A histidine lies among the largely greasy side chains of a beta sheet on this bacterial ester cyclase, and a 68-residue helical minibinder is modelled across it. Nothing here is measured: the structures are computed, and each effect is called from a prediction.

Target: MNNSDIVRASIDAIWCRGELDRIPEFYTEDFVSHQPATPGFHWPPGHEGVREVVARMRTTFPDYHESPKFVISEGDLVAVHQLNTGTNTGDGPFPPTGKRFEAIDAMVCKMRDGKIAEQWGLLDLYAIVVQLGVREPVPGLIN

Starting binder: KKMTIKDFMEYMKQLKKFQDQVGYPGPNKKKVKELIEFFKKHIKEYPDMKEQAEVTLKKIEKLLKAMN

The predicted pose of the binder on its target:
Amino acid sequence: MNNSDIVRASIDAIWCRGELDRIPEFYTEDFVSHQPATPGFHWPPGHEGVREVVARMRTTFPDYHESPKFVISEGDLVAVHQLNTGTNTGDGPFPPTGKRFEAIDAMVCKMRDGKIAEQWGLLDLYAIVVQLGVREPVPGLIN
Amino acid sequence: KKMTIKDFMEYMKQLKKFQDQVGYPGPNKKKVKELIEFFKKHIKEYPDMKEQAEVTLKKIEKLLKAMN
Repeated sequence: MNNSDIVRASIDAIWCRGELDRIPEFYTEDFVSHQPATPGFHWPPGHEGVREVVARMRTTFPDYHESPKFVISEGDLVAVHQLNTGTNTGDGPFPPTGKRFEAIDAMVCKMRDGKIAEQWGLLDLYAIVVQLGVREPVPGLIN
Repeated sequence: KKMTIKDFMEYMKQLKKFQDQVGYPGPNKKKVKELIEFFKKHIKEYPDMKEQAEVTLKKIEKLLKAMN
């Protein structure tokens, strides 16, 4: 199984299916995720960090899904451009809105011994909060 | 052309710059125009990623139009 296949499998099993007991199959124990500073959002280290973030996403969006659209790998790096979707029917940082979102998620994963050891992510949070109706759009930027 | 990881990381930097334009303190017209030029060139150079990059380009173009 090459590194791109491992990353695609992790997205399916962990993020799309919520098979949290399988996190040790895909992530190193010392896993670290990097993303731009976002108020109220943090990514704790290790397997417990992955478990916490996945569980939170799937609680807020029970139908949460990630669809890889472009994947390349070179050496120990895998780059992914994907479309993330969900419907806000569950609890989260605000009462459920009932609205659906579609947002771009771009990331680079660094692999070690067939597992994800480090990740740099860039989720389009603006698209999510506007589509959920939590924030007003910048004029002309809807859709 | 085949996109490298280095090229994808540059693409991610440009995505981040666009996301900054919709945040505080607000969009800058010169920077928005520079983003449009980057994405047009990227689409031409890396057709394998054209569909994905076009989604963002259309959003950037709508933002520029709204700023006029």

Each round makes two replacements in the parent sequence, the best binder so far, so neither is tested alone.

Round 1 tries I5V/F8A, and predicted affinity is much lower. In the parent sequence, Ile5 rests on the target's Ile72, Glu74, Leu77, Val78 and Ala79, while Phe8 covers Phe70, Ala79, Val80, His81 and Val108. Shrinking both probably hollows out the hydrophobic center, and no reliable binding mode remains.

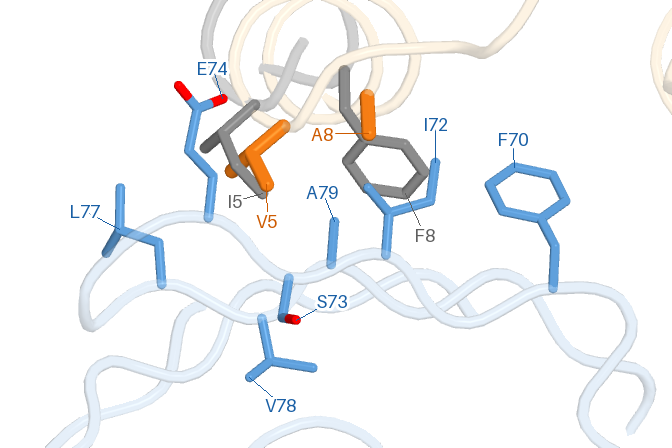
I5V/F8A near target Phe70, Ile72 and Ala79, with old side chains gray, new ones orange and target residues blue. Each close-up shows one of several predicted models, with close polar atoms joined by dashes; the text goes by what most predictions agree on, which may be fewer bonds.

With F8T/A66V, predicted affinity again falls steeply. Threonine is too short and polar to cover the sheet as the binder's Phe8 does. The complex is too uncertain to show what Val66 does where Ala66 met the target's Gly140.

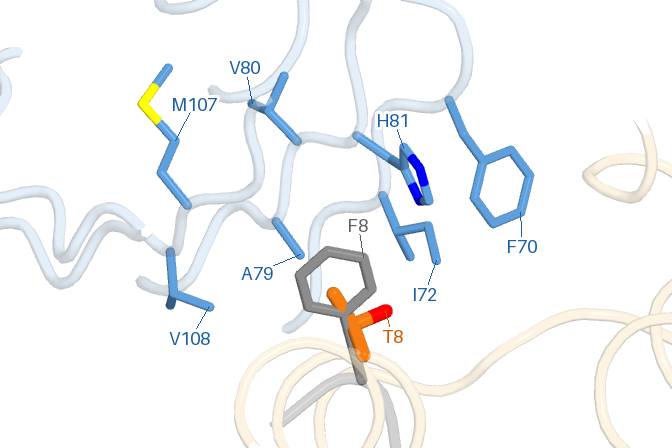
F8T beside target Phe70, His81 and Val108.

Q52H/A66L gives lower predicted affinity. His52 keeps glutamine's contacts with the target's Lys69 and His81 and adds a hydrogen bond to the Lys69 backbone, while Leu66 reaches Pro139 as well as Gly140. Losses elsewhere may outweigh these gains: the binder's Phe18, Met49 and Lys59 leave Leu141, His81 and Asn143, respectively.

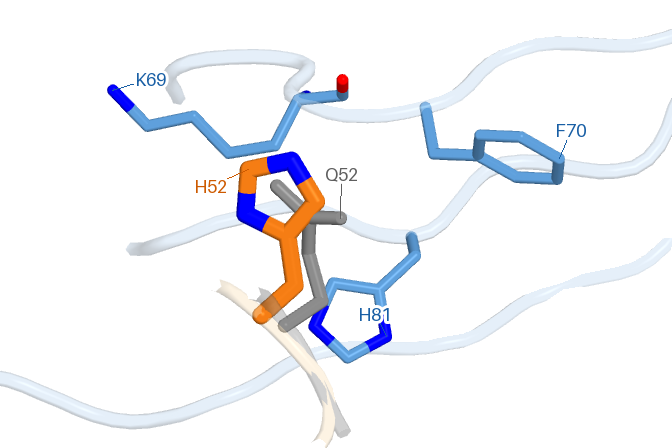
Q52H with target Lys69, Phe70 and His81.

Predicted affinity is far lower for D48L/V55I. Leu48 settles against the target's Phe70, which aspartate only grazed, but Ile55 loses valine's faint contact with Ile104. The binder's Tyr11 also gives up its hydrogen bond to His81, so the extra bulk may shift the helices on the sheet.

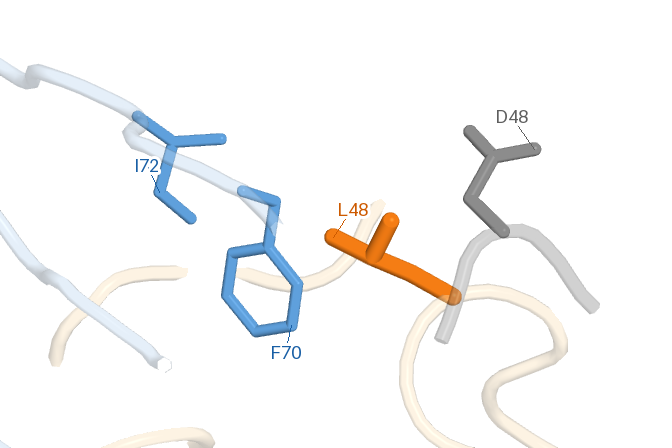
D48L next to target Phe70 and Ile72.

Round 5, T4D/K59Q, lowers predicted affinity. In the binder's opening loop, Asp4 puts a negative charge near the target's Glu74, where threonine was neutral. Gln59 only brushes Leu141, whereas the longer lysine lay against both Leu141 and Asn143. Repulsion and lost packing are both plausible costs.

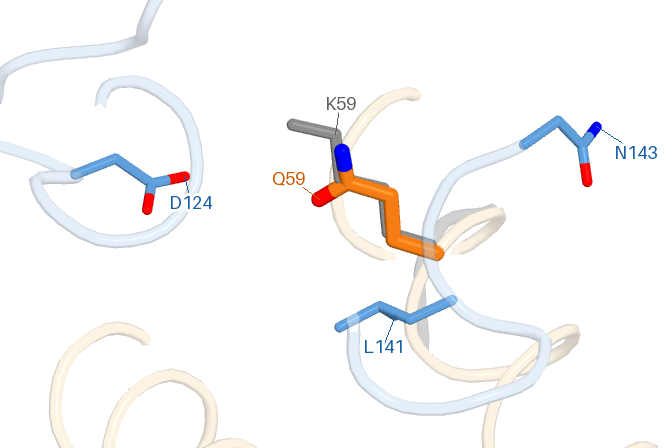
K59Q near target Asp124, Leu141 and Asn143.

F8Q/Y11K leaves predicted affinity much lower. Both binder rings contact the target's His81 in the parent sequence, with Tyr11 also hydrogen bonding to it. Flexible polar chains presumably cannot replace those flat surfaces, and the model finds no convincing placement.

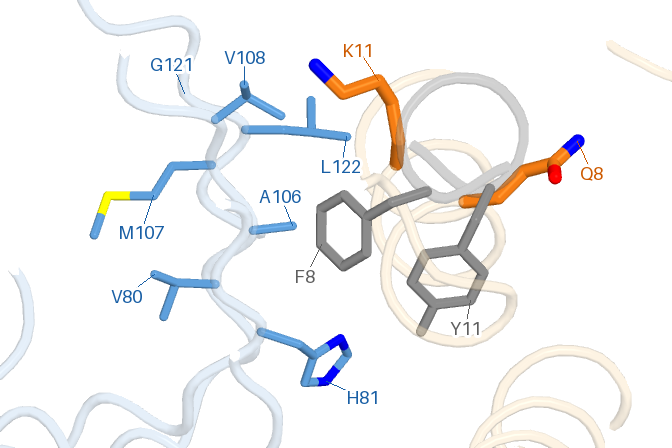
F8Q/Y11K laid onto the earlier design's pose, near target His81, Val108 and Leu122.

For F8E/Q52Y, the drop in predicted affinity is also large. Glutamate would bury a charge on the target's hydrophobic patch, and tyrosine would put a rigid ring where Gln52 meets Lys69 and His81. Neither can be checked, because the docking is unreliable.

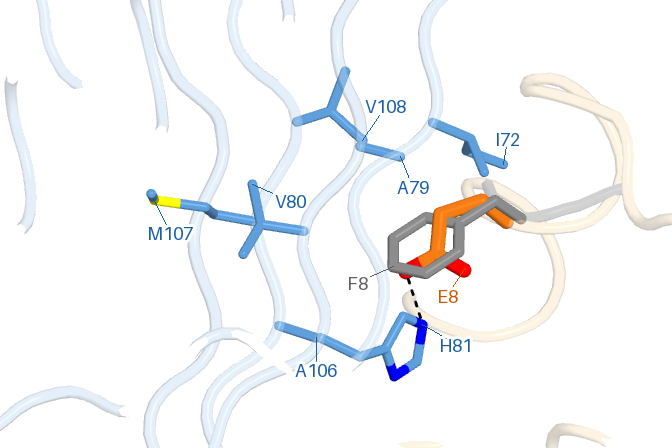
F8E facing target Ala79, His81 and Val108.

Next comes M3N/V55L, with far lower predicted affinity and no dependable complex. The binder's Met3 lies over the target's Phe70 and Ile72, which a short polar asparagine would likely cover poorly. Leu55 also changes the shape of a residue just within reach of Ile104.

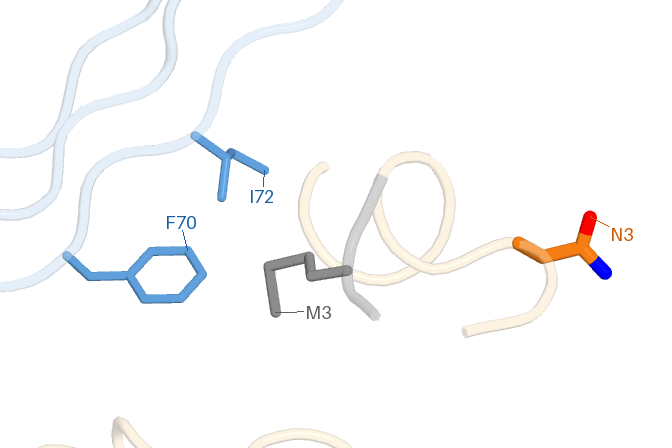
M3N laid onto the earlier design's pose, beside target Phe70 and Ile72.

F8M/V22W sharply lowers predicted affinity. Methionine keeps binder position 8 greasy but lacks the ring, and tryptophan may crowd the spot where Val22 fits against the target's Tyr126 and Leu141. With no trustworthy arrangement to inspect, either could be responsible.

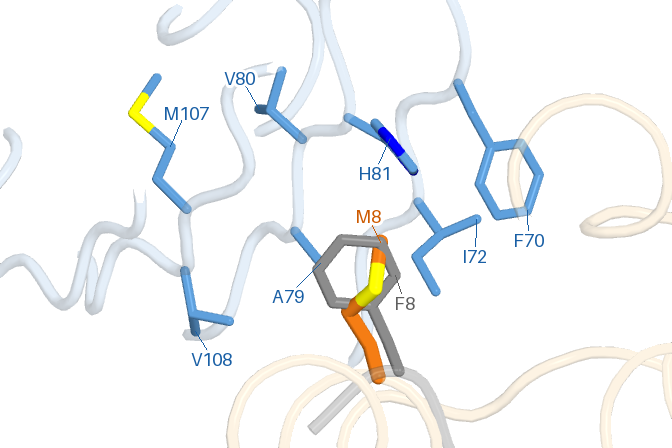
F8M near target Phe70, His81 and Val108.

In round 10, Q19M/P25G gives higher predicted affinity. Met19, in the first helix, keeps glutamine's contact with the target's Leu122 and adds Asp124. Binder position 25 makes no lasting contact before or after, but glycine may let its loop relax: the backbone hydrogen bond to the target's Arg135 moves from Val22 to Gly23. This becomes the parent sequence.

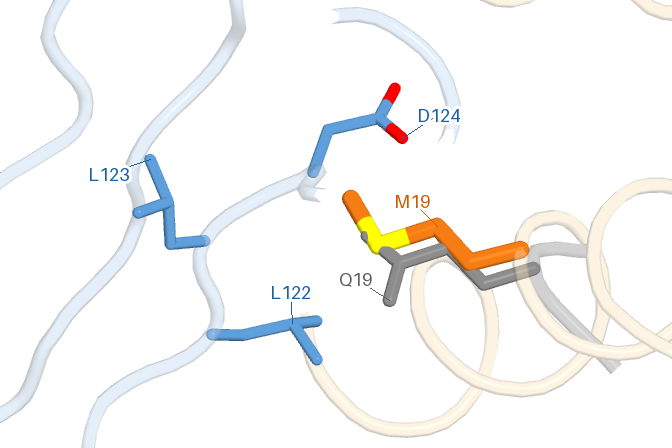
Q19M alongside target Leu122, Leu123 and Asp124.

I5G/D20L brings predicted affinity far down, and the binder no longer docks convincingly. Glycine removes the side chain that covers the target's Ile72, Leu77 and Ala79, and it tends to destabilize helices. Asp20 had no regular contact to lose, making position 5 the likelier cause.

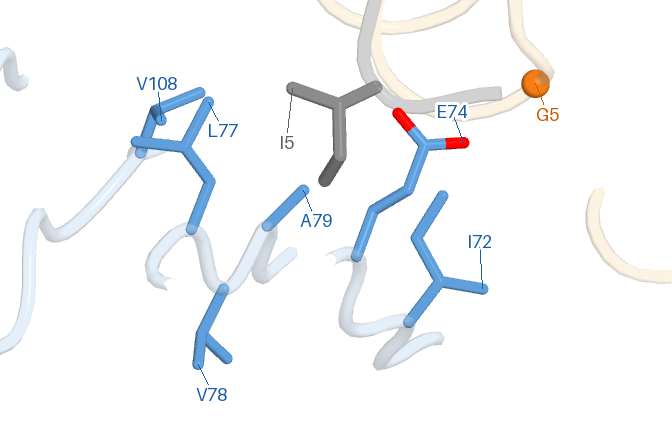
I5G laid onto the earlier design's pose, near target Ile72, Leu77 and Ala79.

Predicted affinity is higher with M19Q/Q52M. The restored Gln19 touches the target's Leu122 and Asp124 just as methionine did. Met52, in the third helix, keeps Lys69 and His81 and extends to Gln82 and Ile104, suggesting that a flexible nonpolar chain suits this stretch of sheet. Nearby, the binder's Asp48 and Val55 close in on Phe70 and Ile104. The parent sequence now carries P25G/Q52M.

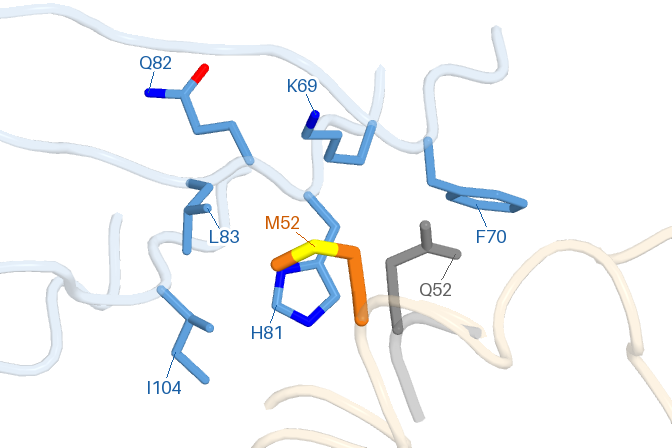
Q52M among target Lys69, His81, Gln82 and Ile104.

M3R/L63S makes predicted affinity much lower. Arg3 still lies on the target's Phe70 and Ile72, and Ser63 hydrogen bonds to the backbone of Leu141 and Ile142, in a loop that leucine only skimmed. Those contacts do not explain the fall. Placing a charge on a greasy patch may contribute, as may the binder's Leu15 and Val55 leaving Leu122 and Ile104.

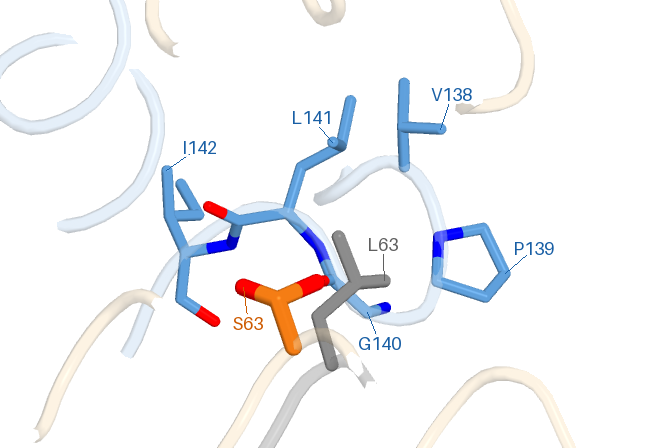
L63S by target Gly140, Leu141 and Ile142.

Round 14 introduces G23P/E37K, and predicted affinity rises. Gly23 only grazed the target's Arg135, whereas Pro23 sets its ring against Tyr126 and may stiffen the binder's loop. Position 37, in the second helix, makes no sustained contact with either charge. Further off, the binder's Glu51 gains a salt bridge to Lys69, and Lys62 meets Ile142. Both replacements join the parent sequence.

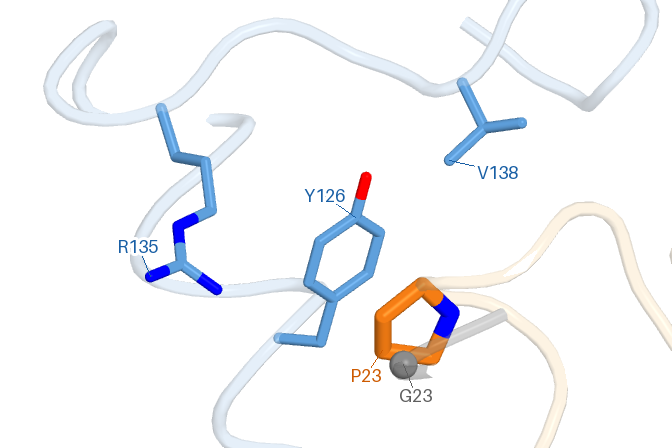
G23P near target Tyr126, Arg135 and Val138.

With F8I/L63T, predicted affinity is far lower and the placement uncertain. Branched isoleucine probably cannot span the target's Phe70, Ala79, His81, Ala106 and Val108 as the ring does. Threonine also shortens the binder side chain that now rests on Leu141.

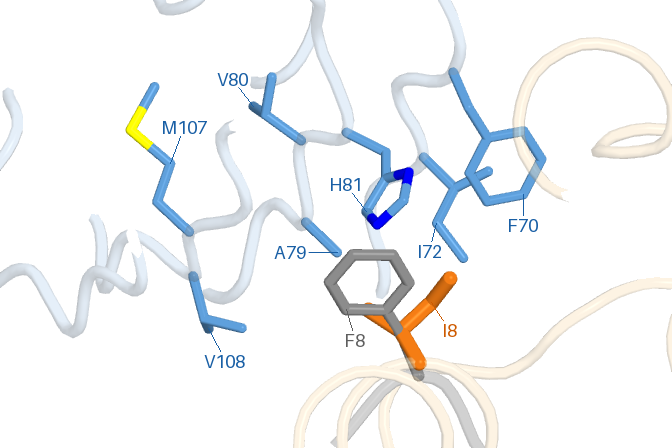
F8I opposite target Phe70, His81 and Val108.

M3I/P23I yields lower predicted affinity. Ile3 keeps the target's Phe70 but loses Ile72, perhaps for want of methionine's reach. Ile23 retains Tyr126 and adds a backbone hydrogen bond to Arg135, but the binder's Glu51 loses its salt bridge and Met49 leaves His81.

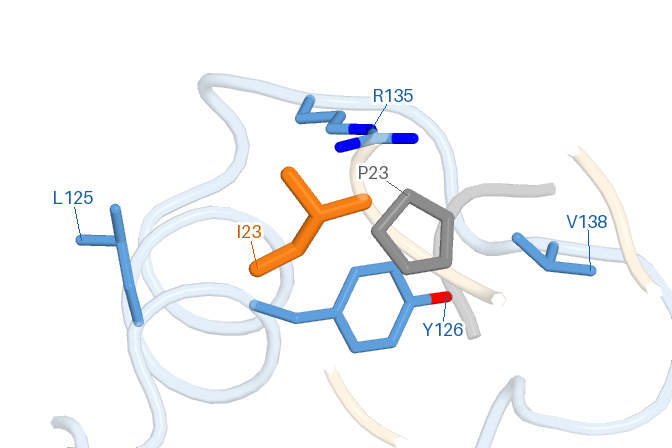
P23I with target Tyr126 and Arg135.

Predicted affinity falls a long way for G25L/M49F. Phe49 meets the target's Phe70 and His81 as methionine did, while Leu25 loses glycine's slight touch on Val138. The binder's Asp48 and Glu51 come away from Phe70 and Lys69, possibly because the ring displaces their helix or leucine strains the loop.

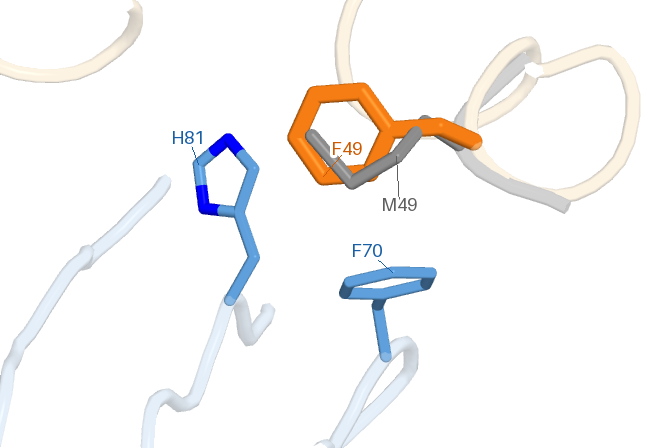
M49F against target Phe70 and His81.

T4D/G25L also has much lower predicted affinity. Asp4 merely brushes the target's Ile72 and Glu74, as threonine did, and Leu25 again finds no lasting partner. The binder's Pro23 loses Tyr126, and Ile5 loses Val78. Both Leu25 variants fare badly, which hints that this loop prefers glycine's backbone freedom.

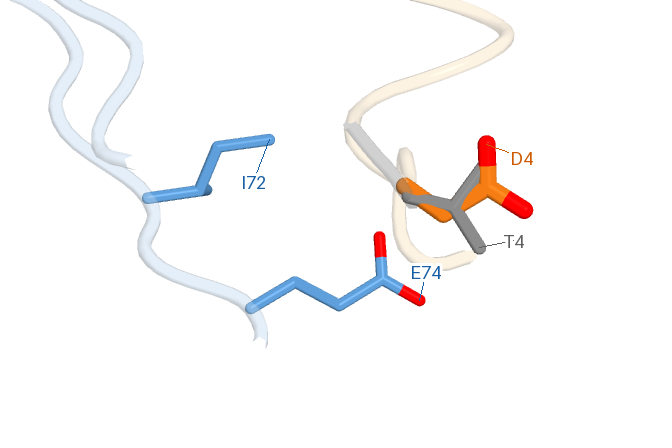
T4D beside target Ile72 and Glu74.

The best design overall is the round 14 sequence, carrying G23P/P25G/E37K/Q52M. Its interface is confidently modelled, and its predicted affinity is much higher than the starting binder's.

Final binder: KKMTIKDFMEYMKQLKKFQDQVPYGGPNKKKVKELIKFFKKHIKEYPDMKEMAEVTLKKIEKLLKAMN

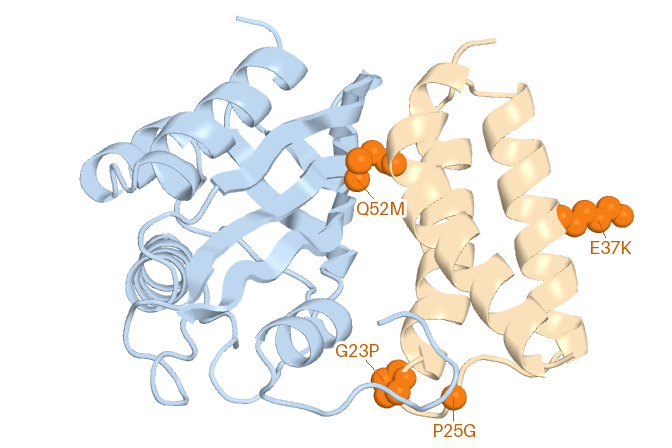
The final complex, with the target pale blue, the binder pale orange and side chains that differ from the start as orange spheres.

The predictions favor a binder that covers the target's hydrophobic sheet with well-fitted side chains. Keep phenylalanine at binder position 8, since every variant replacing it loses a reliable binding mode, though always alongside another replacement. Around it, they favor Ile5 over the target's Ile72, Leu77 and Ala79, a long nonpolar Met3 over Phe70 and Ile72, and Tyr11 hydrogen bonding to His81. Flexible methionines at binder positions 49 and 52 complete the cover around His81, with Glu51 pairing with the target's Lys69.

At the other end, the favored binder has compact Val22 and Pro23 against the target's Tyr126, and glycine at position 25. Its Leu63 rests on Leu141, and its Lys59 forms a salt bridge with Asp124.

The predictions argue against small, polar or charged replacements at binder positions 3, 5 and 8, an acid near the target's Glu74, and leucine at binder position 25. They also caution against chasing new hydrogen bonds, since several variants gain one and still have lower predicted affinity.